# Fitting an antibody to a bacterial monooxygenase

How does a binder cover greasy side chains when charged ones crowd around them? That is the problem posed by this site on a bacterial antibiotic biosynthesis monooxygenase, where phenylalanine, leucine and valine sit among lysine, arginine and glutamate. Every structure and outcome here is computed, and none has been tested in the lab.

The target sequence: MAESKVTVIARIRAKTDKVQQVRGELLKLLAPTRAENGCINFDMHQGVTDQSQFLFHENWTSEAALKAHFETPHIKNWLRQAEGLLAEPLEVTLWSRVA

The starting antibody Fv: VH: EVQLVQSGAEVKKPGESLKISCKGSGYTLRNDFIGWVRQMPGKGLEWMGMIFRNIGLDYYSEKFKVQVTISADKSISTAYLQWSSLKASDTAMYYCARLAIFGLSDNDYWGQGTLVTVSS VL: DIVMTQTPLSLSVTPGQPASISCRSSQSLNDDDGKTDLHWYLQKPGQSPQLLIYELSNRYSGVPDRFSGSGSGTDFTLKISRVEAEDVGVYYCMQSDRFRMTFGQGTKVEIK

Predicted starting complex, target first:
Amino acid sequence: MAESKVTVIARIRAKTDKVQQVRGELLKLLAPTRAENGCINFDMHQGVTDQSQFLFHENWTSEAALKAHFETPHIKNWLRQAEGLLAEPLEVTLWSRVA
Amino acid sequence: EVQLVQSGAEVKKPGESLKISCKGSGYTLRNDFIGWVRQMPGKGLEWMGMIFRNIGLDYYSEKFKVQVTISADKSISTAYLQWSSLKASDTAMYYCARLAIFGLSDNDYWGQGTLVTVSS
Amino acid sequence: DIVMTQTPLSLSVTPGQPASISCRSSQSLNDDDGKTDLHWYLQKPGQSPQLLIYELSNRYSGVPDRFSGSGSGTDFTLKISRVEAEDVGVYYCMQSDRFRMTFGQGTKVEIK
């Protein structure tokens, strides 16, 4: 059976006094994540109207690749910092590409 | 304020199925890792596995990955531990936990435990 | 599977005296960043486990400074500088390198 690709949307809202710090920490994730086996893309966006918001659009070759991603040191390190930096809980949702 | 509340004690016979629950209260439990820990009578703690609750990614210890199913309700408040066919050796206390060491929370939260007794 | 081995499995201590618990892992617990995913839990009689020390040597909130953790590589130690009656219970080391956590067998601490 062919492996099922997975699309991920991650939404992040920084505390108002932490926006620059969050942006810097998130930027550090790009290179190591893009180097992971099974990462197709890892695209970071910042809100136009509300610049405290960030969005990641990601595609992974498989669920197994996504599971391995959460075990990486760079993601573990980010998740440990997130509680003190975010105004809202991190939101991660999975999607299947239809078109 | 944040609590993990587990379903009540169970007395079952070998071969029966069982699904126990761990319900979080408090808004901060939406996207979190919920783990399960077994403690057989008079024995130590054993990590069984965990689930990233909102998206359903599960991680099992090798010992338990064919013995139980860890799942979550798509409403973000409840994680489950399930057996398709109980054995007497499944008699144990089962805890759910949200561990600070995984991030997304600075605090450890443990359920009160669910005692499962399996006897003929 | 990383095996965690604790010694001793049981410890009887006079109040006010120090206690030391060893934990050995079957593999090094240092990750690429040099952080150590080794933690200590206490389970008091009739209670759920509670975190004492995380990431080798950091005391969890509310944990008295008489508790300290140390070690490196595969060898780790929890020390209690002066054991008090409230410290009775079973102490577990736990590794969290990758999402396949394992506990040590536990060390029962009693007051003699």

Numbering runs sequentially along each chain, without an antibody numbering scheme. Mutations are always in the antibody, and other residues without a chain label belong to the target. Each variant is built from and compared with the reference, the best design so far.

1. What do heavy-chain F52V, L57S and G103N do to the starting design? The modelled interface deteriorates sharply. In the reference, heavy-chain F52 and L57 both rest on F70, with the leucine also covering E63, L66 and K67. Smaller side chains may leave this helix uncovered, but the variant has no reliable placement to inspect.

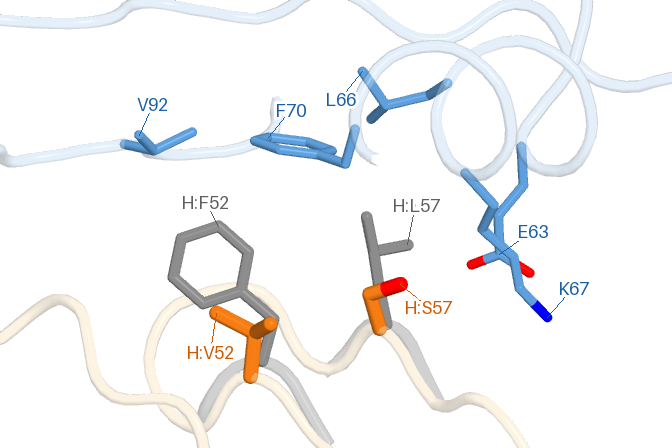
Heavy-chain L57S and F52V overlaid near target E63, L66, K67 and F70, with old side chains gray, new ones orange and target residues blue. In every panel, a dashed line is a polar contact in that particular model; the description keeps to bonds found in a majority of the models.

2. How does heavy-chain G103A fare with light-chain K35Y? The variant is predicted to bind more weakly. The tyrosine lies against R80, removing a nearby positive charge but giving up the lysine's hydrogen bond to N77. The alanine finds no stable contact, and neighbouring heavy-chain L104 loses its backbone hydrogen bond with L79. Either loss could matter.

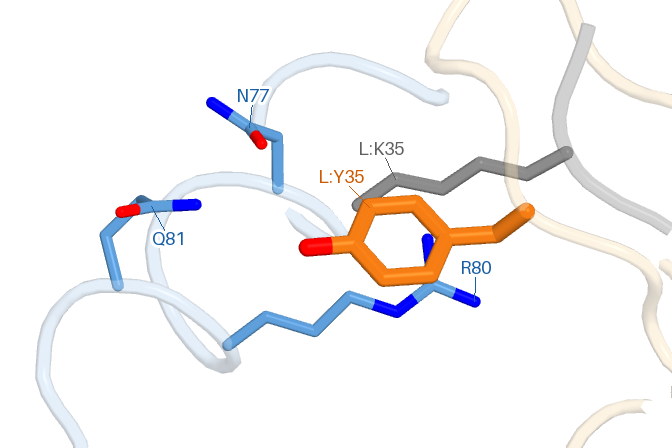
Light-chain K35Y beside target N77, R80 and Q81.

3. What about heavy-chain Y59D and S105R with light-chain K35L? This is far inferior by the score. Heavy-chain Y59 normally hydrogen-bonds to the K67 backbone and leans on K67 and E71. An aspartate might repel E71, though the new complex is too uncertain to show it.

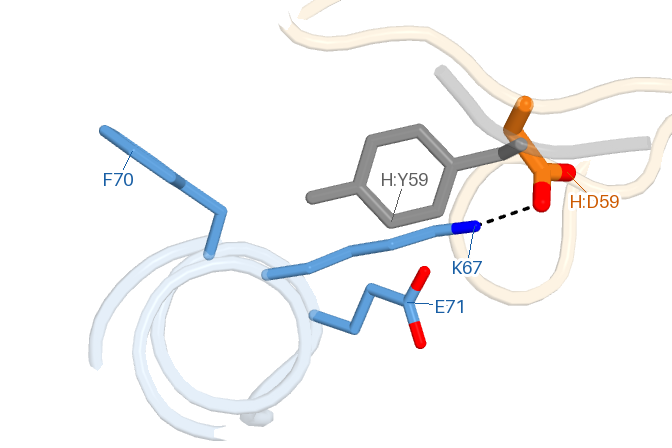
Heavy-chain Y59D beside target K67, F70 and E71.

4. What follows from heavy-chain D58M, F102L and S105N? Predicted binding is much weaker, with no dependable pose. Methionine cannot keep the salt bridge from heavy-chain D58 to K67, a plausible cost, while the other two positions only graze the target in the reference.

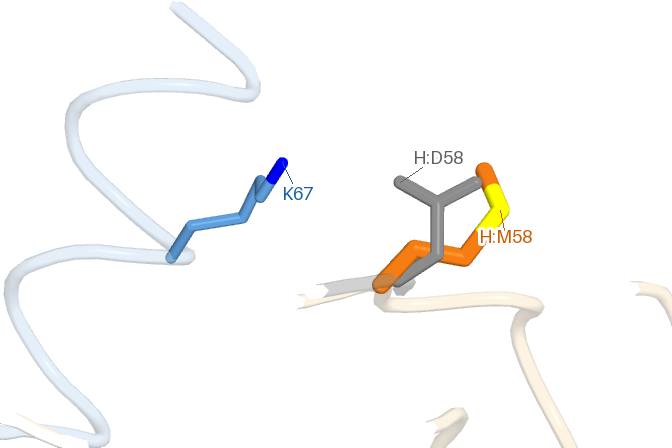
Heavy-chain D58M overlaid near target K67.

5. How does light-chain K35Y do alongside heavy-chain R30L? The modelled interface deteriorates. The leucine still touches E91 but cannot form the arginine's salt bridge. The tyrosine meets R80 and hydrogen-bonds to Q81 in place of the lysine's bond to N77, which apparently does not compensate.

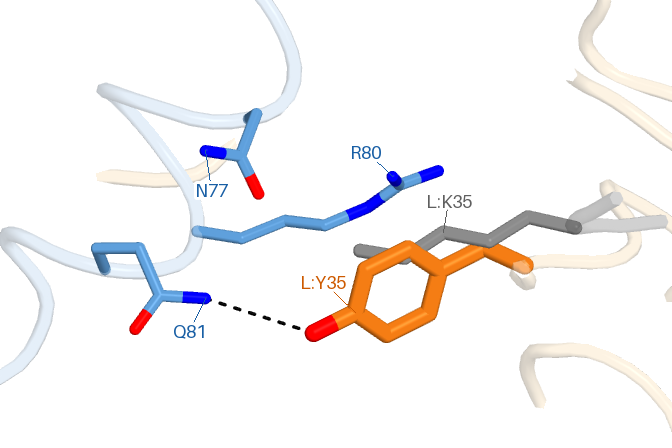
Light-chain K35Y among target N77, R80 and Q81.

6. What happens with heavy-chain N31I, F102Y and L104K? The modelled interface improves, and this variant becomes the reference. The isoleucine trades a hydrogen bond to the L90 backbone for broader nonpolar contact with L79, A82 and L90. The tyrosine reaches K76 and R80, while the lysine gives up the leucine's hold on L79 and L90. Heavy-chain R30 also gains hydrogen bonds to E83 and the L86 backbone. CDR-H1 seems to take over a hydrophobic patch from CDR-H3, although no single mutation can be credited.

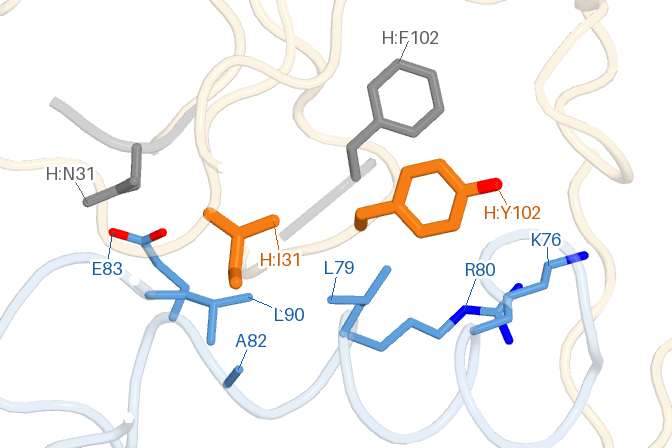
Heavy-chain N31I and F102Y overlaid near target K76, L79, R80, A82, E83 and L90.

7. Where do heavy-chain R30N and I101L lead? The result is inferior by the score. Heavy-chain R30 stretches along E83, L86, E88 and P89, hydrogen-bonding to the backbone of L86 and A87. The shorter asparagine bonds to the A82 backbone and covers less of this loop. That is the likelier cost, since heavy-chain position 101 only brushes R80 either way.

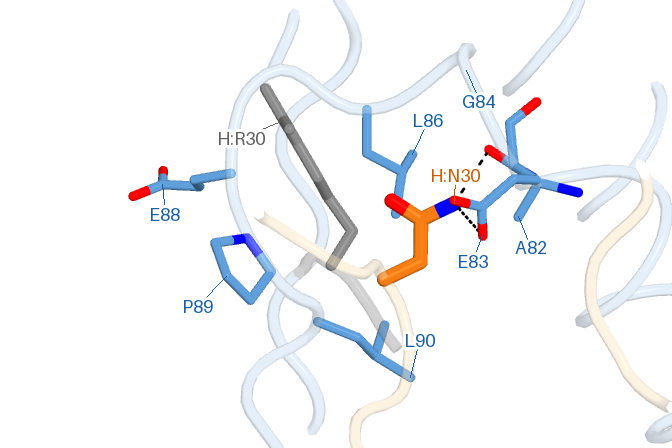
Heavy-chain R30N beside target A82, E83, L86, E88, P89 and L90.

8. What comes of heavy-chain I31D and Y59W with light-chain D37E? The variant is predicted to bind far more weakly. The new aspartate leaves the L79, A82 and L90 patch, as expected of a charge facing nonpolar groups. The tryptophan bonds to E71 instead of the K67 backbone, and the glutamate keeps the salt bridge to K76 but not to R80.

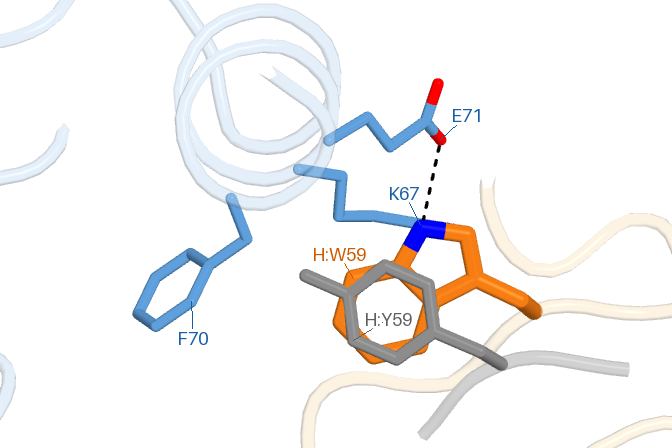
Heavy-chain Y59W beside target K67, F70 and E71.

9. And heavy-chain F52L and Y59D with light-chain D37N? They are much inferior by the score, and the antibody cannot be placed with confidence. The mutations remove aromatic rings from the helix around F70, along with a charge that pairs with K76 and R80. Any of these could be responsible.

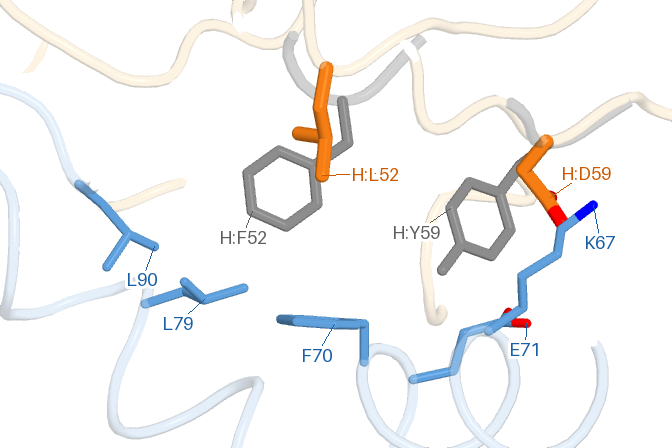
Heavy-chain Y59D and F52L overlaid near target K67, F70, E71, L79 and L90.

10. How does heavy-chain Y59M combine with light-chain D33E? The modelled interface deteriorates badly. Methionine still touches E71 but loses the tyrosine's packing and hydrogen bond at K67. The glutamate settles against N77, and R80 loses its salt bridges to light-chain positions 33 and 55. Lost polar contacts on both chains probably contribute.

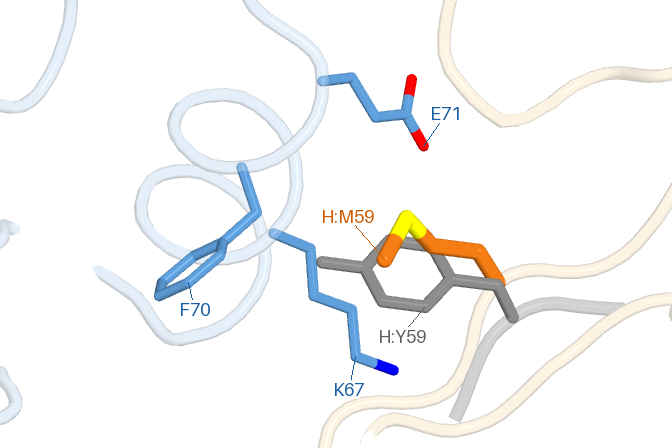
Heavy-chain Y59M beside target K67, F70 and E71.

11. What is the effect of heavy-chain N54V and L57W with light-chain D32M? Binding is predicted to be much weaker. Valine touches L90 and V92 but loses the asparagine's hydrogen bonds to their backbone. That may be the main cost, because the tryptophan keeps the leucine's partners, even adding a bond to E63, and the methionine stays on P73.

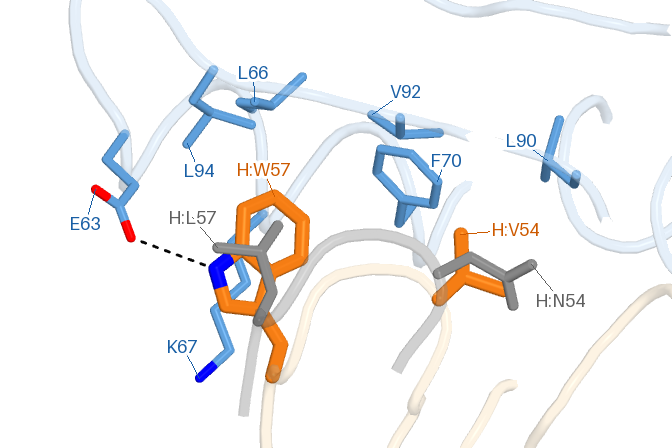
Heavy-chain L57W and N54V near target E63, L66, K67, F70, L90 and V92.

12. What do heavy-chain R30Y and Y102R bring? The modelled interface deteriorates. The new tyrosine keeps contact with E83 and a backbone bond with L90, but lets go of L86 through P89. The new arginine touches R80 and no longer K76. Arginine's reach and hydrogen-bond donors again appear useful at heavy-chain position 30.

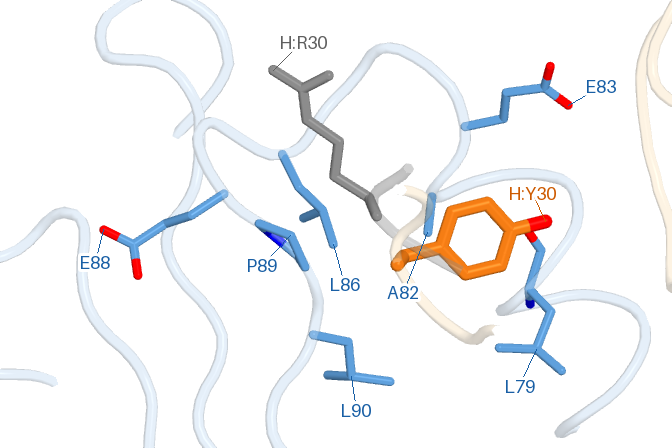
Heavy-chain R30Y beside target E83, L86, E88, P89 and L90.

13. How do heavy-chain F52Y and L57I compare with the reference? They are far inferior by the score. Both stay on F70, but the tyrosine loses L79 and the isoleucine loses E63. The fit may be sensitive to shape, though such modest contact changes do not fully explain the drop.

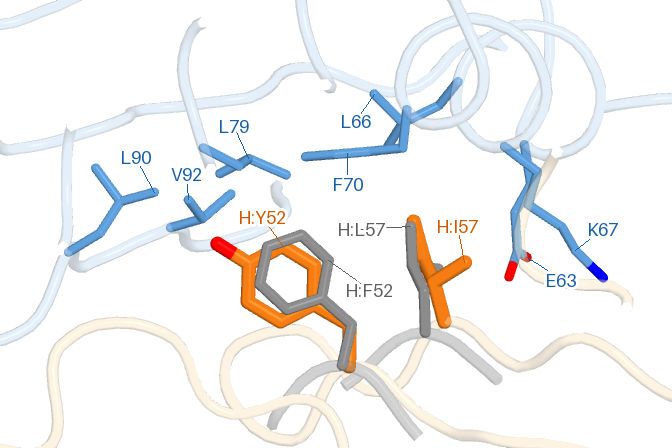
Heavy-chain L57I and F52Y near target E63, L66, K67, F70 and L79.

14. What if heavy-chain F52Y comes with light-chain D33A and F99L? Predicted binding weakens greatly. The tyrosine again misses L79, and the alanine gives up a salt bridge to R80, while the leucine retains F70 and E71. The added hydroxyl may suit this nonpolar spot poorly, but it is never tested alone.

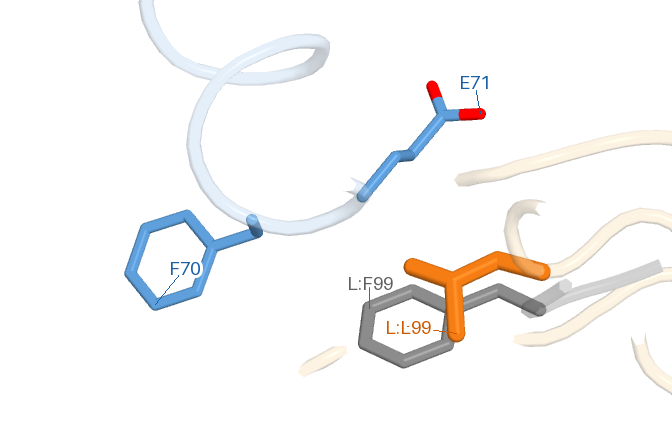
Light-chain F99L beside target F70 and E71.

15. How do heavy-chain I31L and L57M fare with light-chain E55W? The modelled interface deteriorates steeply. The new leucine shifts from A82 and L90 toward F70, and adjacent heavy-chain R30 loses hydrogen bonds to E83, L86 and A87. Methionine drops E63, and tryptophan replaces a salt bridge to R80 with packing. Hydrophobicity alone seems insufficient.

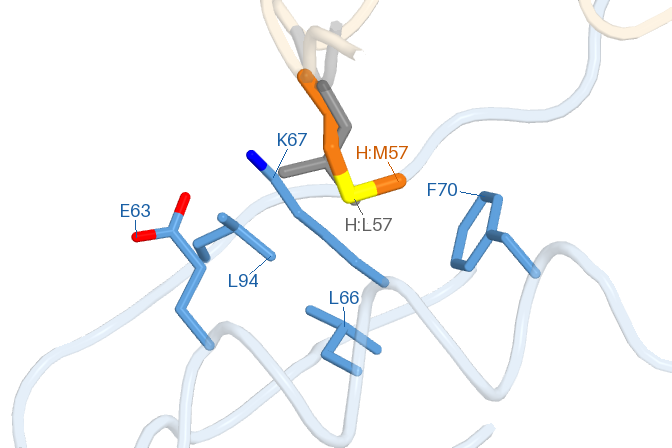
Heavy-chain L57M beside target E63, L66, K67, F70 and L94.

16. What about heavy-chain L29P and G103A? The variant is predicted to bind more tightly and becomes the reference. Alanine rests against E83, where glycine only skims R80. Proline, like the leucine it replaces, hardly meets E83 and P89. Both mutations may stiffen their loops, but their effects cannot be separated, and G103A accompanies a decline in the different setting of variant 2.

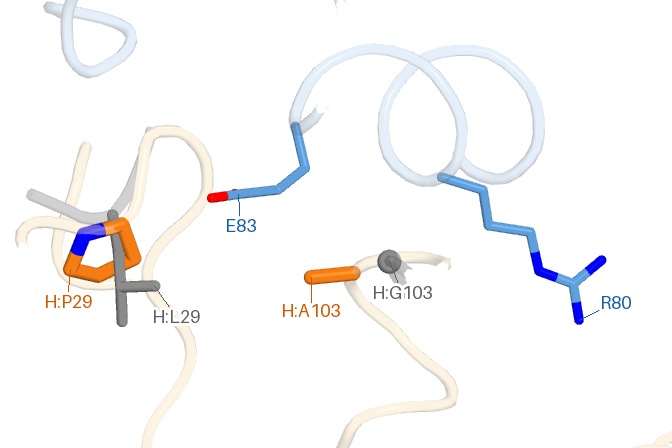
Heavy-chain L29P and G103A near target R80 and E83.

17. What happens with light-chain D33Y, K35Y and D37Y? The variant is about level by the score, so the reference stays. Light-chain Y33 gains packing on P73, H74 and N77, and light-chain Y35 on R80. Light-chain Y37 touches K76 but lacks the aspartate's salt bridges to K76 and R80. New packing may offset lost charge pairing.

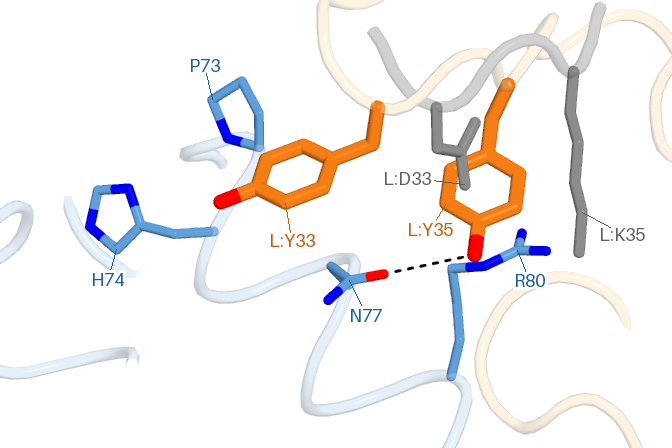
Light-chain D33Y and K35Y near target P73, H74, N77 and R80.

18. What do heavy-chain T28Y and N54D do? The variant is predicted to bind much more weakly. The threonine's contact with P89 and the asparagine's hydrogen bond to the L90 backbone both vanish, and heavy-chain R30 loses bonds to E83 and L86. Aspartate's side chain cannot donate a hydrogen bond, nor can the valine in variant 11, suggesting a shared cause.

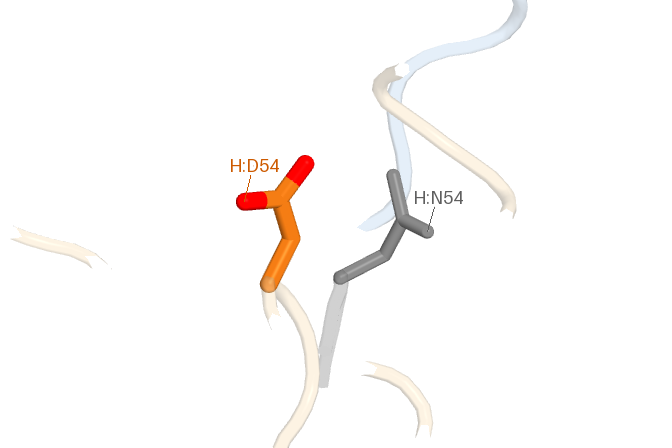
Heavy-chain N54D in overlay, with no target residue near enough to draw.

The best design overall is variant 16, which carries heavy-chain L29P, N31I, F102Y, G103A and L104K with an unchanged light chain. It is superior to the start by the score, and its interface is predicted with confidence.

Its sequence: VH: EVQLVQSGAEVKKPGESLKISCKGSGYTPRIDFIGWVRQMPGKGLEWMGMIFRNIGLDYYSEKFKVQVTISADKSISTAYLQWSSLKASDTAMYYCARLAIYAKSDNDYWGQGTLVTVSS VL: DIVMTQTPLSLSVTPGQPASISCRSSQSLNDDDGKTDLHWYLQKPGQSPQLLIYELSNRYSGVPDRFSGSGSGTDFTLKISRVEAEDVGVYYCMQSDRFRMTFGQGTKVEIK

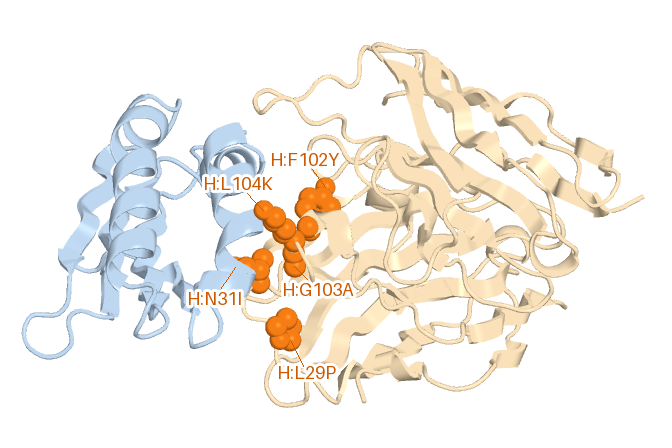
The final complex, with the target pale blue, the antibody pale orange and side chains that differ from the start as orange spheres.

The predictions favor a closely fitted hydrophobic core. Heavy-chain F52, I55 and L57 and light-chain F99 surround F70, while heavy-chain I31 covers L79, A82 and L90. Around that core, they favor side chains that donate hydrogen bonds to the target's backbone: heavy-chain R30 to L86 and A87, heavy-chain N54 to L90, and heavy-chain Y59 to K67. Acidic light-chain D31, D37 and E55 complement the basic K76 and R80 patch, although tyrosines in CDR-L1 do about as well.

Because every variant carries several mutations, what to avoid is an inference. The predictions argue against putting polar or charged groups into the core, removing those hydrogen-bond donors, and dropping salt bridges to R80 with little in return. Even swaps between similar side chains look risky at heavy-chain positions 31, 52 and 57.